# Side-chain changes in a nanobody against a DNA ligase BRCT domain

The target is the BRCT domain of DNA ligase from Desulfitobacterium hafniense. The site combines a glutamate-rich helical stretch, a strand phenylalanine and the surrounding loops.

Target sequence: AKPQIFAGKSIVVTGSLQRWDRHYVETMIEEFGGKAASSVSKKTAFVVAGEKAGSKLAKAKELGIPVLSEEEFAELLP

Starting nanobody: AVQLQASGGGFVQPGGSLRLSCAASGFEVNNKQMGWFRQAPGKEREFVSSIHSRVDITNYADSVKGRFTISRDNSKNTVYLQMNSLRAEDTATYYCAKITYDFLLGKSAYWGQGTQVTVSS

Numbering runs sequentially along each chain, not by an antibody scheme. The binder's CDR2 covers target Phe6, Phe46, Leu68 and Leu76, while CDR3 lies along target Glu70 to Glu75 and reaches Arg19. All structures and binding outcomes here come from computation, not experiment. Each variant is compared with the parent sequence, meaning the best design so far.

## 1. K107W

Binder Lys107, in CDR3, hydrogen-bonds to the backbone of target Leu77. The K107W variant shows poorer predicted binding. No reliable pose emerges, perhaps because a rigid indole cannot reach that backbone as lysine does. Lys107 stays.

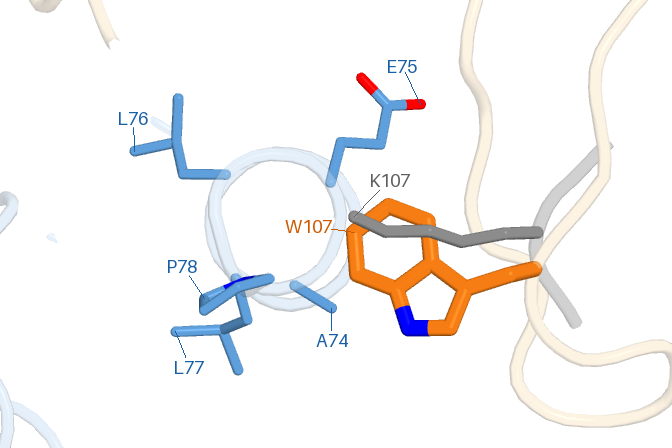
K107W beside target Glu75, Leu77 and Pro78, with the old side chain gray, the new one orange and target residues blue. Each close-up shows one of several predicted models, with close polar atoms joined by dashes; a bond that most other predictions lack is treated as absent in the text.

## 2. H52Q

Binder His52, in CDR2, rests against target Leu76. H52Q likely favors complex formation, and it enters the parent sequence. Gln52 keeps that contact, while binder Gln33 now meets target Glu75 and Leu76, and binder Lys107 gains a hydrogen bond to the Glu75 backbone. The flexible glutamine may let neighboring loops settle closer.

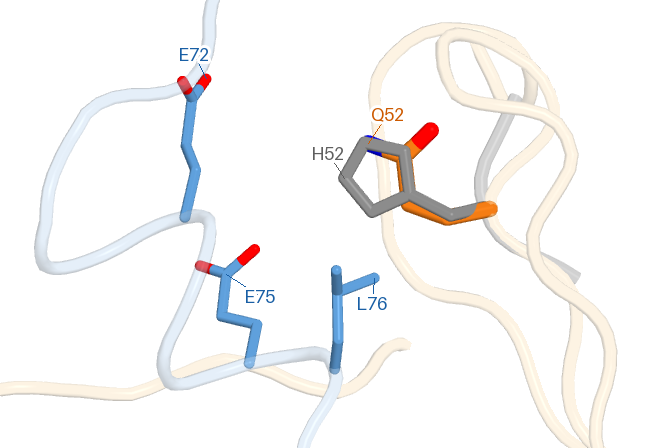
H52Q with target Glu72, Glu75 and Leu76.

## 3. R54K/T58I/F103R

In CDR2, Arg54 forms a salt bridge with target Glu72 and a hydrogen bond to the Val67 backbone, while Thr58 grazes target Ile5. In CDR3, Phe103 lies against target Arg19, Glu70 and Glu71. In the model, R54K/T58I/F103R renders the binder far less sticky toward the target. The variant is dropped, and without a dependable pose or separate changes, blame cannot be assigned.

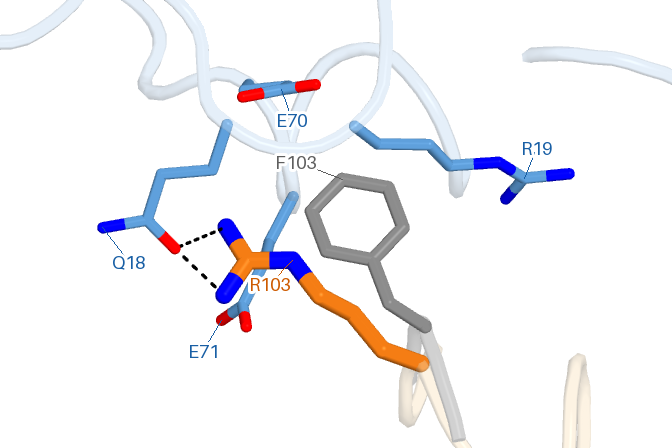
F103R with target Gln18, Arg19, Glu70 and Glu71.

## 4. Y101I

Binder Tyr101, in CDR3, covers target Ala74 and Glu75. Predicted binding deteriorates sharply after Y101I, so tyrosine stays. The complex is poorly defined; a short, branched side chain probably cannot replace a broad ring on the helix surface.

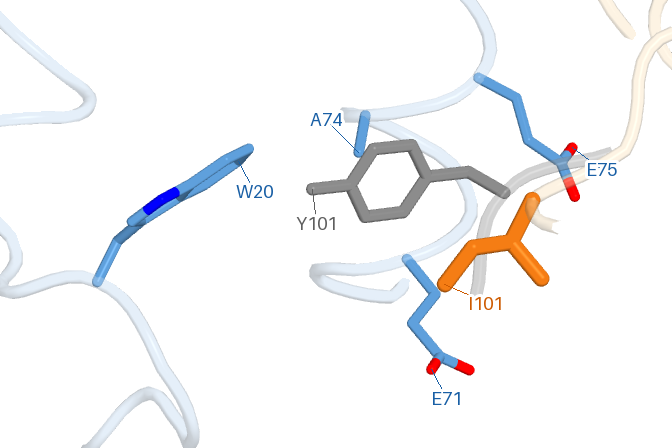
Y101I overlaid on the parent pose, with target Glu71, Ala74 and Glu75.

## 5. N59F/Y101H

Binder Asn59, in CDR2, touches target Ile5, and binder Tyr101 sits on target Ala74 and Glu75. With N59F/Y101H installed, the nanobody is expected to be a far inferior binder, and neither change is kept. Its placement is uncertain. The smaller ring at 101 is a plausible cause, though bulk at 59 could contribute.

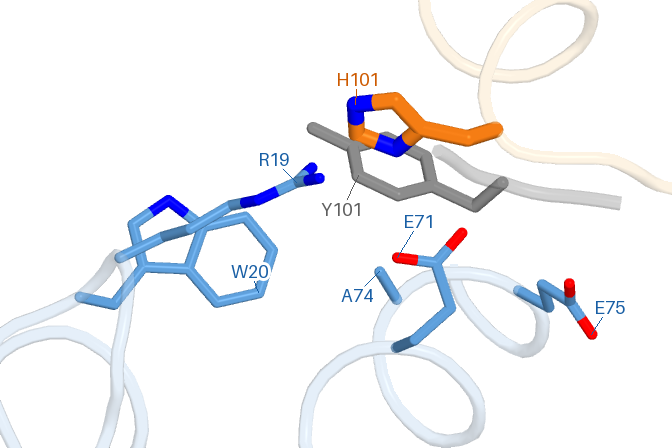
Y101H with target Arg19, Ala74 and Glu75.

## 6. R54L/N59M

Binder Arg54 engages target Val67 and Glu72, and binder Asn59 contacts target Ile5. R54L/N59M seems not to matter for predicted binding, so the parent sequence stands. Leu54 leans on target Pro66, and Met59 keeps the Ile5 contact. Binder Tyr101 gains a hydrogen bond to target Arg19, while binder Asp56 loses its salt bridge with target Lys9. Gains and losses may cancel.

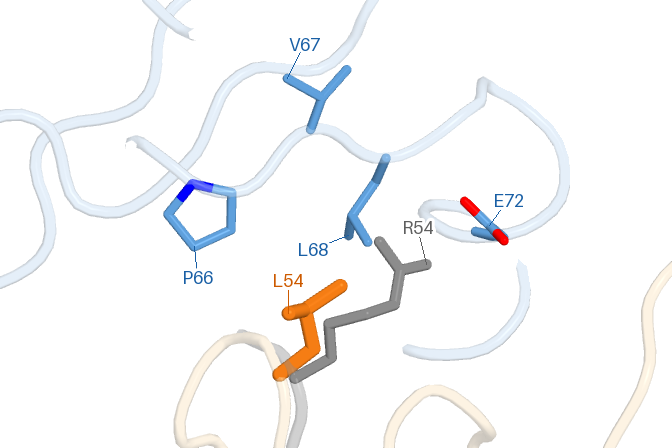
R54L with target Pro66, Val67 and Glu72.

## 7. D56L

Binder Asp56, in CDR2, holds target Lys9 through a salt bridge and a hydrogen bond from its own backbone. The D56L variant shows poorer computed binding and is set aside. Leu56 finds no lasting partner, and binder Val55 trades target Leu76 for Pro66. Losing the charge pair may let the loop shift.

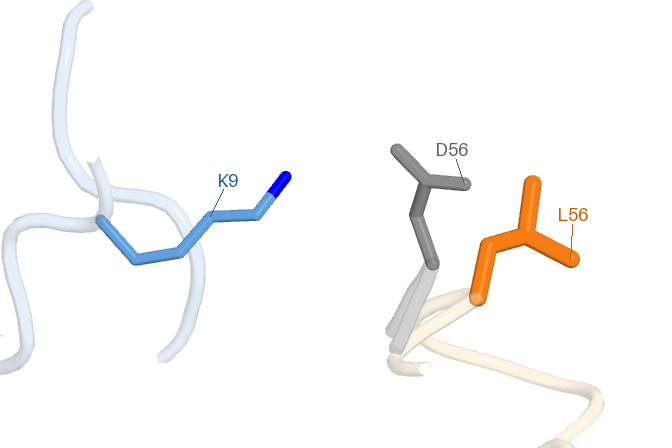
D56L with target Lys9.

## 8. Q33Y/D56Q/K107I

Binder Gln33, in CDR1, contacts target Glu75 and Leu76 and hydrogen-bonds to the Glu75 backbone. Binder Asp56 pairs with target Lys9, and binder Lys107 bonds to the target backbone at Glu75 and Leu77. Q33Y/D56Q/K107I is predicted to strongly disfavor complex formation and is discarded. No convincing arrangement remains, possibly because several polar anchors are disturbed at once.

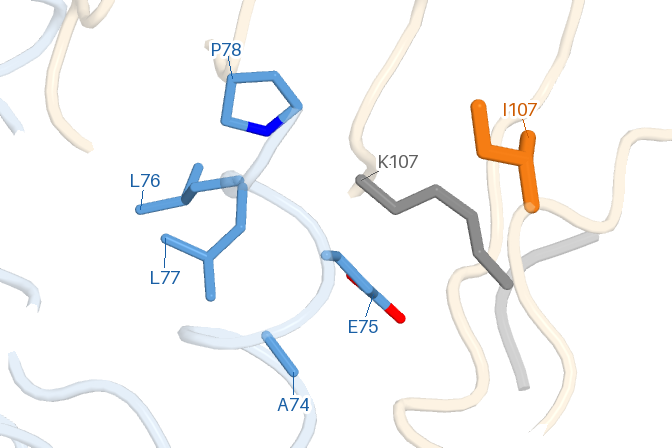
K107I superposed on the parent pose, with target Glu75, Leu76 and Leu77.

## 9. Y101V

The ring of binder Tyr101 spans target Ala74 and Glu75. As modelled, Y101V makes the binder much less sticky, and tyrosine is retained. Like isoleucine, valine gives no trustworthy pose, suggesting that hydrophobicity alone is not enough here.

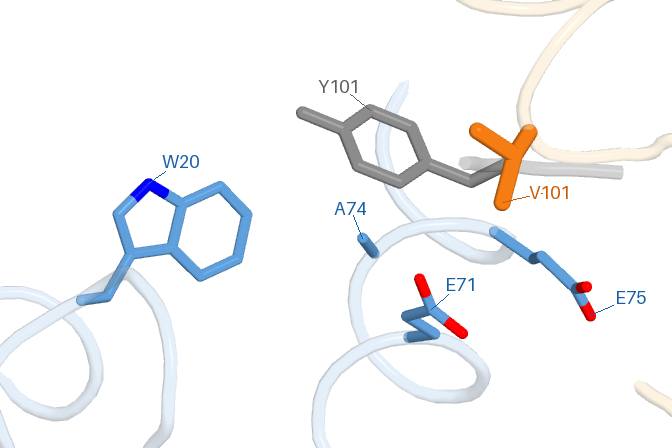
Y101V overlaid on the parent pose, with target Trp20, Ala74 and Glu75.

## 10. R54Q/D102S

Binder Arg54 bonds to target Val67 and Glu72, while Asp102, in CDR3, sits near the like charge of target Glu71. Predicted binding improves after R54Q/D102S, and both changes join the parent sequence. Gln54 rests on target Pro66, and Ser102 only brushes Glu71. Relief of charge repulsion is the likeliest explanation, although neither change is tested alone.

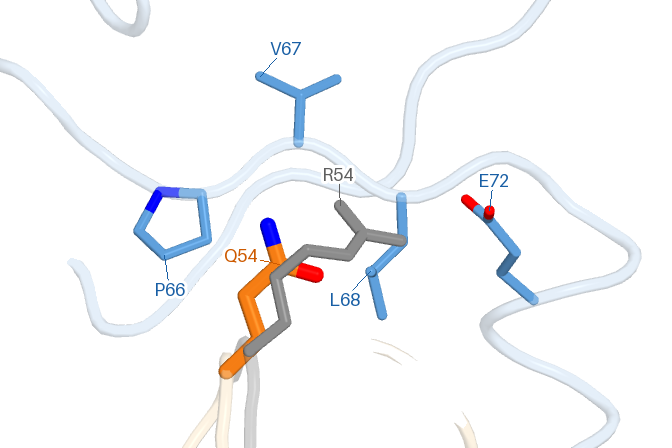
R54Q with target Pro66, Val67 and Glu72.

## 11. Q33V

Binder Gln33 lies against target Glu75 and Leu76, bonding to the Glu75 backbone. With Q33V installed, the nanobody is expected to bind far more weakly, so glutamine stays. The pose is unresolved, presumably because valine has neither the reach nor the hydrogen-bonding amide.

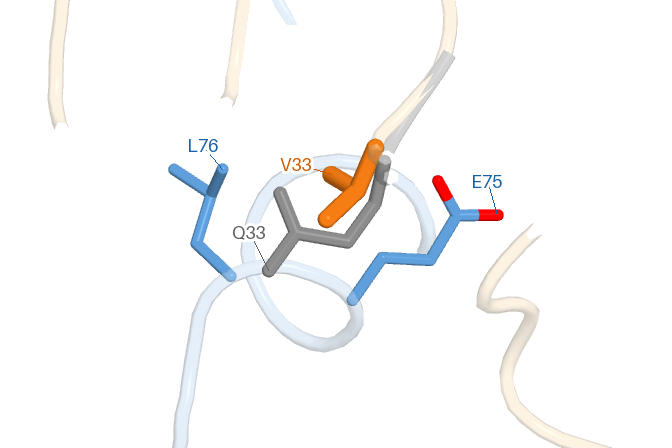
Q33V superposed on the parent pose, with target Glu75 and Leu76.

## 12. Q52V/I57E/F103K

Binder Gln52 touches target Leu76, and Ile57, also in CDR2, nestles among target Ile5, Phe6, Lys9 and Leu76. Binder Phe103 covers target Gln18, Arg19, Glu70 and Glu71, its backbone bonding to Arg19 and Glu71. Q52V/I57E/F103K seems to hurt predicted binding badly and is not kept. Nothing docks convincingly. Putting charges at two nonpolar contacts could explain this, but the effects are not separated.

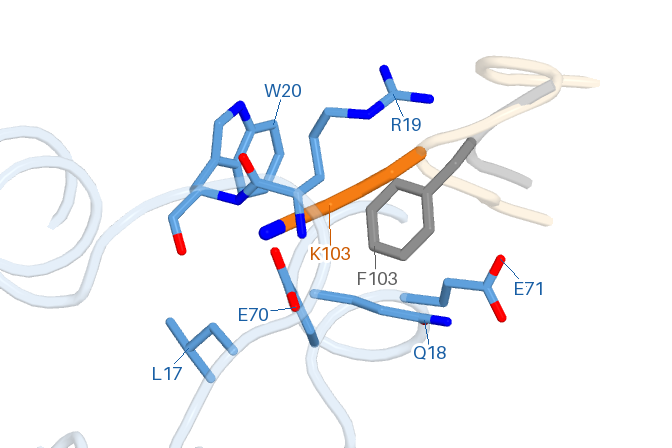
F103K overlaid on the parent pose, with target Gln18, Arg19, Glu70 and Glu71.

## 13. T100L/F103L

In CDR3, Thr100 skims target Glu75, while Phe103 bridges the target's Arg19 loop and the helix. The T100L/F103L variant shows essentially unchanged predicted binding, and the parent sequence stands. Leu100 remains peripheral. Leu103 keeps target Gln18, Arg19 and Glu71 and the backbone bond to Glu71. Binder Tyr101 picks up target Arg19, while binder Ile57 loses target Ile5. An aromatic ring at 103 appears dispensable, at least in this pairing.

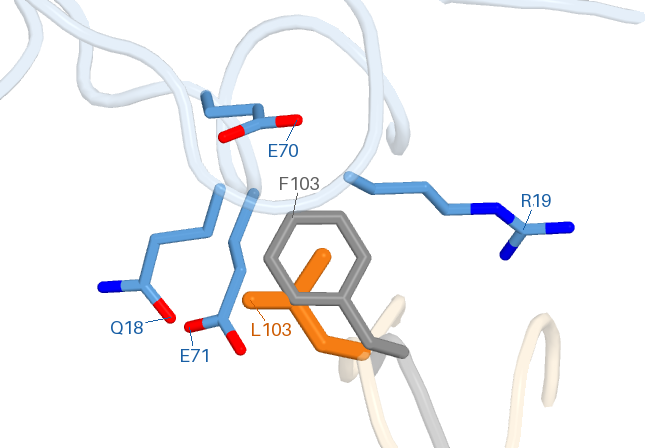
F103L with target Gln18, Arg19, Glu70 and Glu71.

## 14. F103K

Binder Phe103, lying across target Gln18, Arg19, Glu70 and Glu71, now changes alone. F103K is predicted to strongly disfavor complex formation, so phenylalanine stays. Lys103 merely grazes Gln18. The shifts at binder Tyr101 and Ile57 match those in the preceding variant, which points to lost contacts at 103 as the cause. Despite the nearby glutamates, this spot seems to prefer nonpolar bulk.

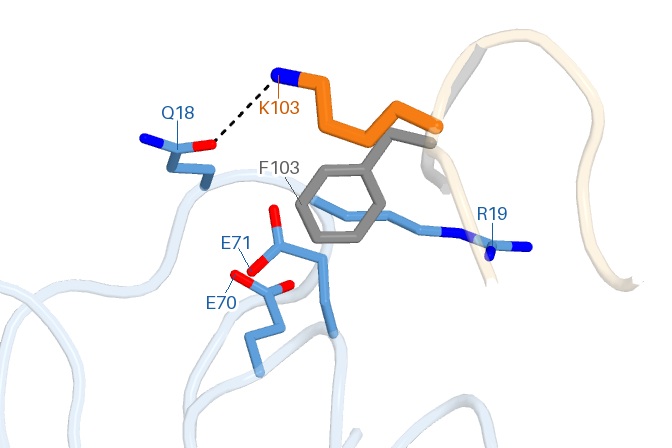
F103K with target Gln18, Arg19, Glu70 and Glu71.

## 15. I57W/F103K

Binder Ile57 sits among target Ile5, Phe6, Lys9 and Leu76, and binder Phe103 against the Arg19 loop and helix. I57W/F103K leaves the modelled binder far less sticky and is dropped. There is no settled pose. Since F103K is already very costly alone, this says little about tryptophan at 57.

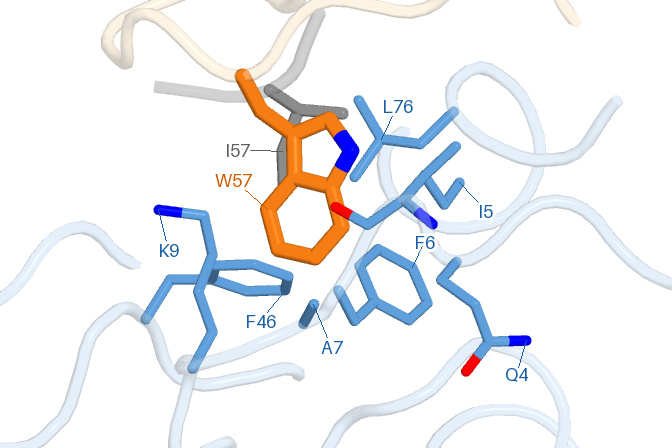
I57W superposed on the parent pose, with target Ile5, Phe6, Lys9 and Leu76.

## 16. I99T

Binder Ile99, in CDR3, makes only glancing contact with target Glu75. Computed binding deteriorates greatly after I99T, so isoleucine is retained. The pose becomes uncertain, which so slight a contact does not explain. Ile99 may support the shape of CDR3.

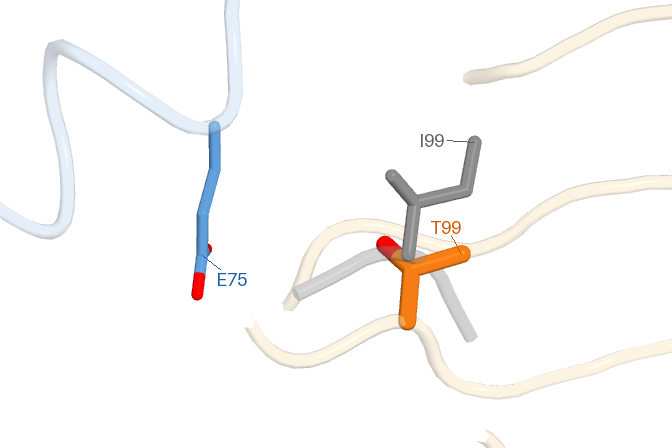
I99T with target Glu75.

## 17. Q54R/I57L/L104R

Binder Gln54 rests on target Pro66, binder Ile57 contacts target Ile5, Phe6, Lys9 and Leu76, and Leu104, in CDR3, just reaches target Arg19. With Q54R/I57L/L104R installed, the nanobody is expected to be a superior binder, and it becomes the parent sequence. Arg54 regains its bonds to target Val67 and Glu72, Leu57 contacts target Phe6 and Leu76, and Arg104 has no stable partner.

Three binder-to-target contacts disappear: the Gln33–Glu75 hydrogen bond, Val55–Leu76 packing and the Asp56–Lys9 salt bridge. The restored arginine and added positive charge near an acidic surface may outweigh these losses, but no single change can be credited.

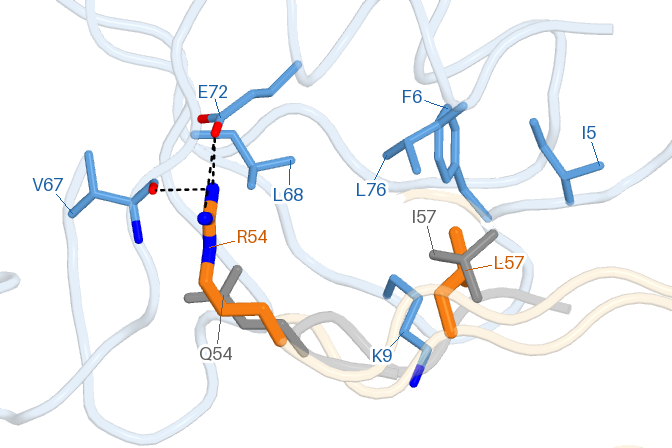
I57L and Q54R with target Phe6, Val67, Glu72 and Leu76.

## The best design and what the target wants

Variant 17 ranks highest, with predicted binding far better than the start. Its net changes are H52Q/I57L/D102S/L104R.

Final sequence: AVQLQASGGGFVQPGGSLRLSCAASGFEVNNKQMGWFRQAPGKEREFVSSIQSRVDLTNYADSVKGRFTISRDNSKNTVYLQMNSLRAEDTATYYCAKITYSFRLGKSAYWGQGTQVTVSS

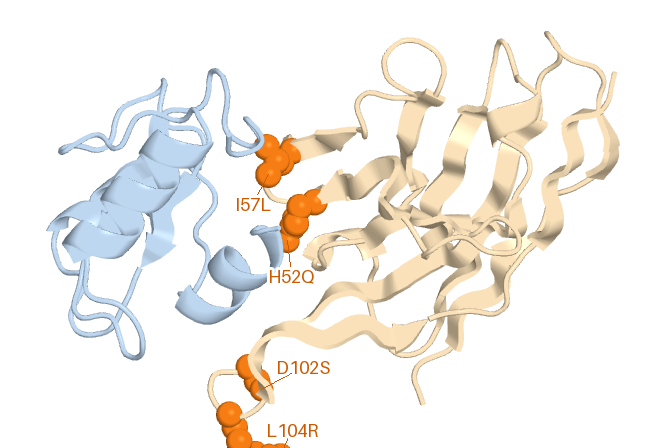
The final complex, with the target pale blue, the binder pale orange and side chains that differ from the start as orange spheres.

Along the target helix, the predictions favor a binder with tyrosine at 101 and a sizeable nonpolar residue at 103, either phenylalanine or possibly leucine. They also favor long polar side chains around target Glu75 to Leu77: binder Gln33, Gln52 and Lys107. Binder Lys32 adds a salt bridge to Glu75 in the final model.

In CDR2, the favored arrangement places aliphatic residues at 55 and 57 on the target's hydrophobic patch and Asp56 beside target Lys9. Binder position 54 appears more tolerant, though arginine pairs well with target Glu72.

The predictions argue against lysine at binder position 103, beta-branched aliphatics at 101, valine at 33, leucine at 56, tryptophan at 107 and threonine at 99. More tentatively, they favor a small neutral residue at 102 over an acid facing target Glu71.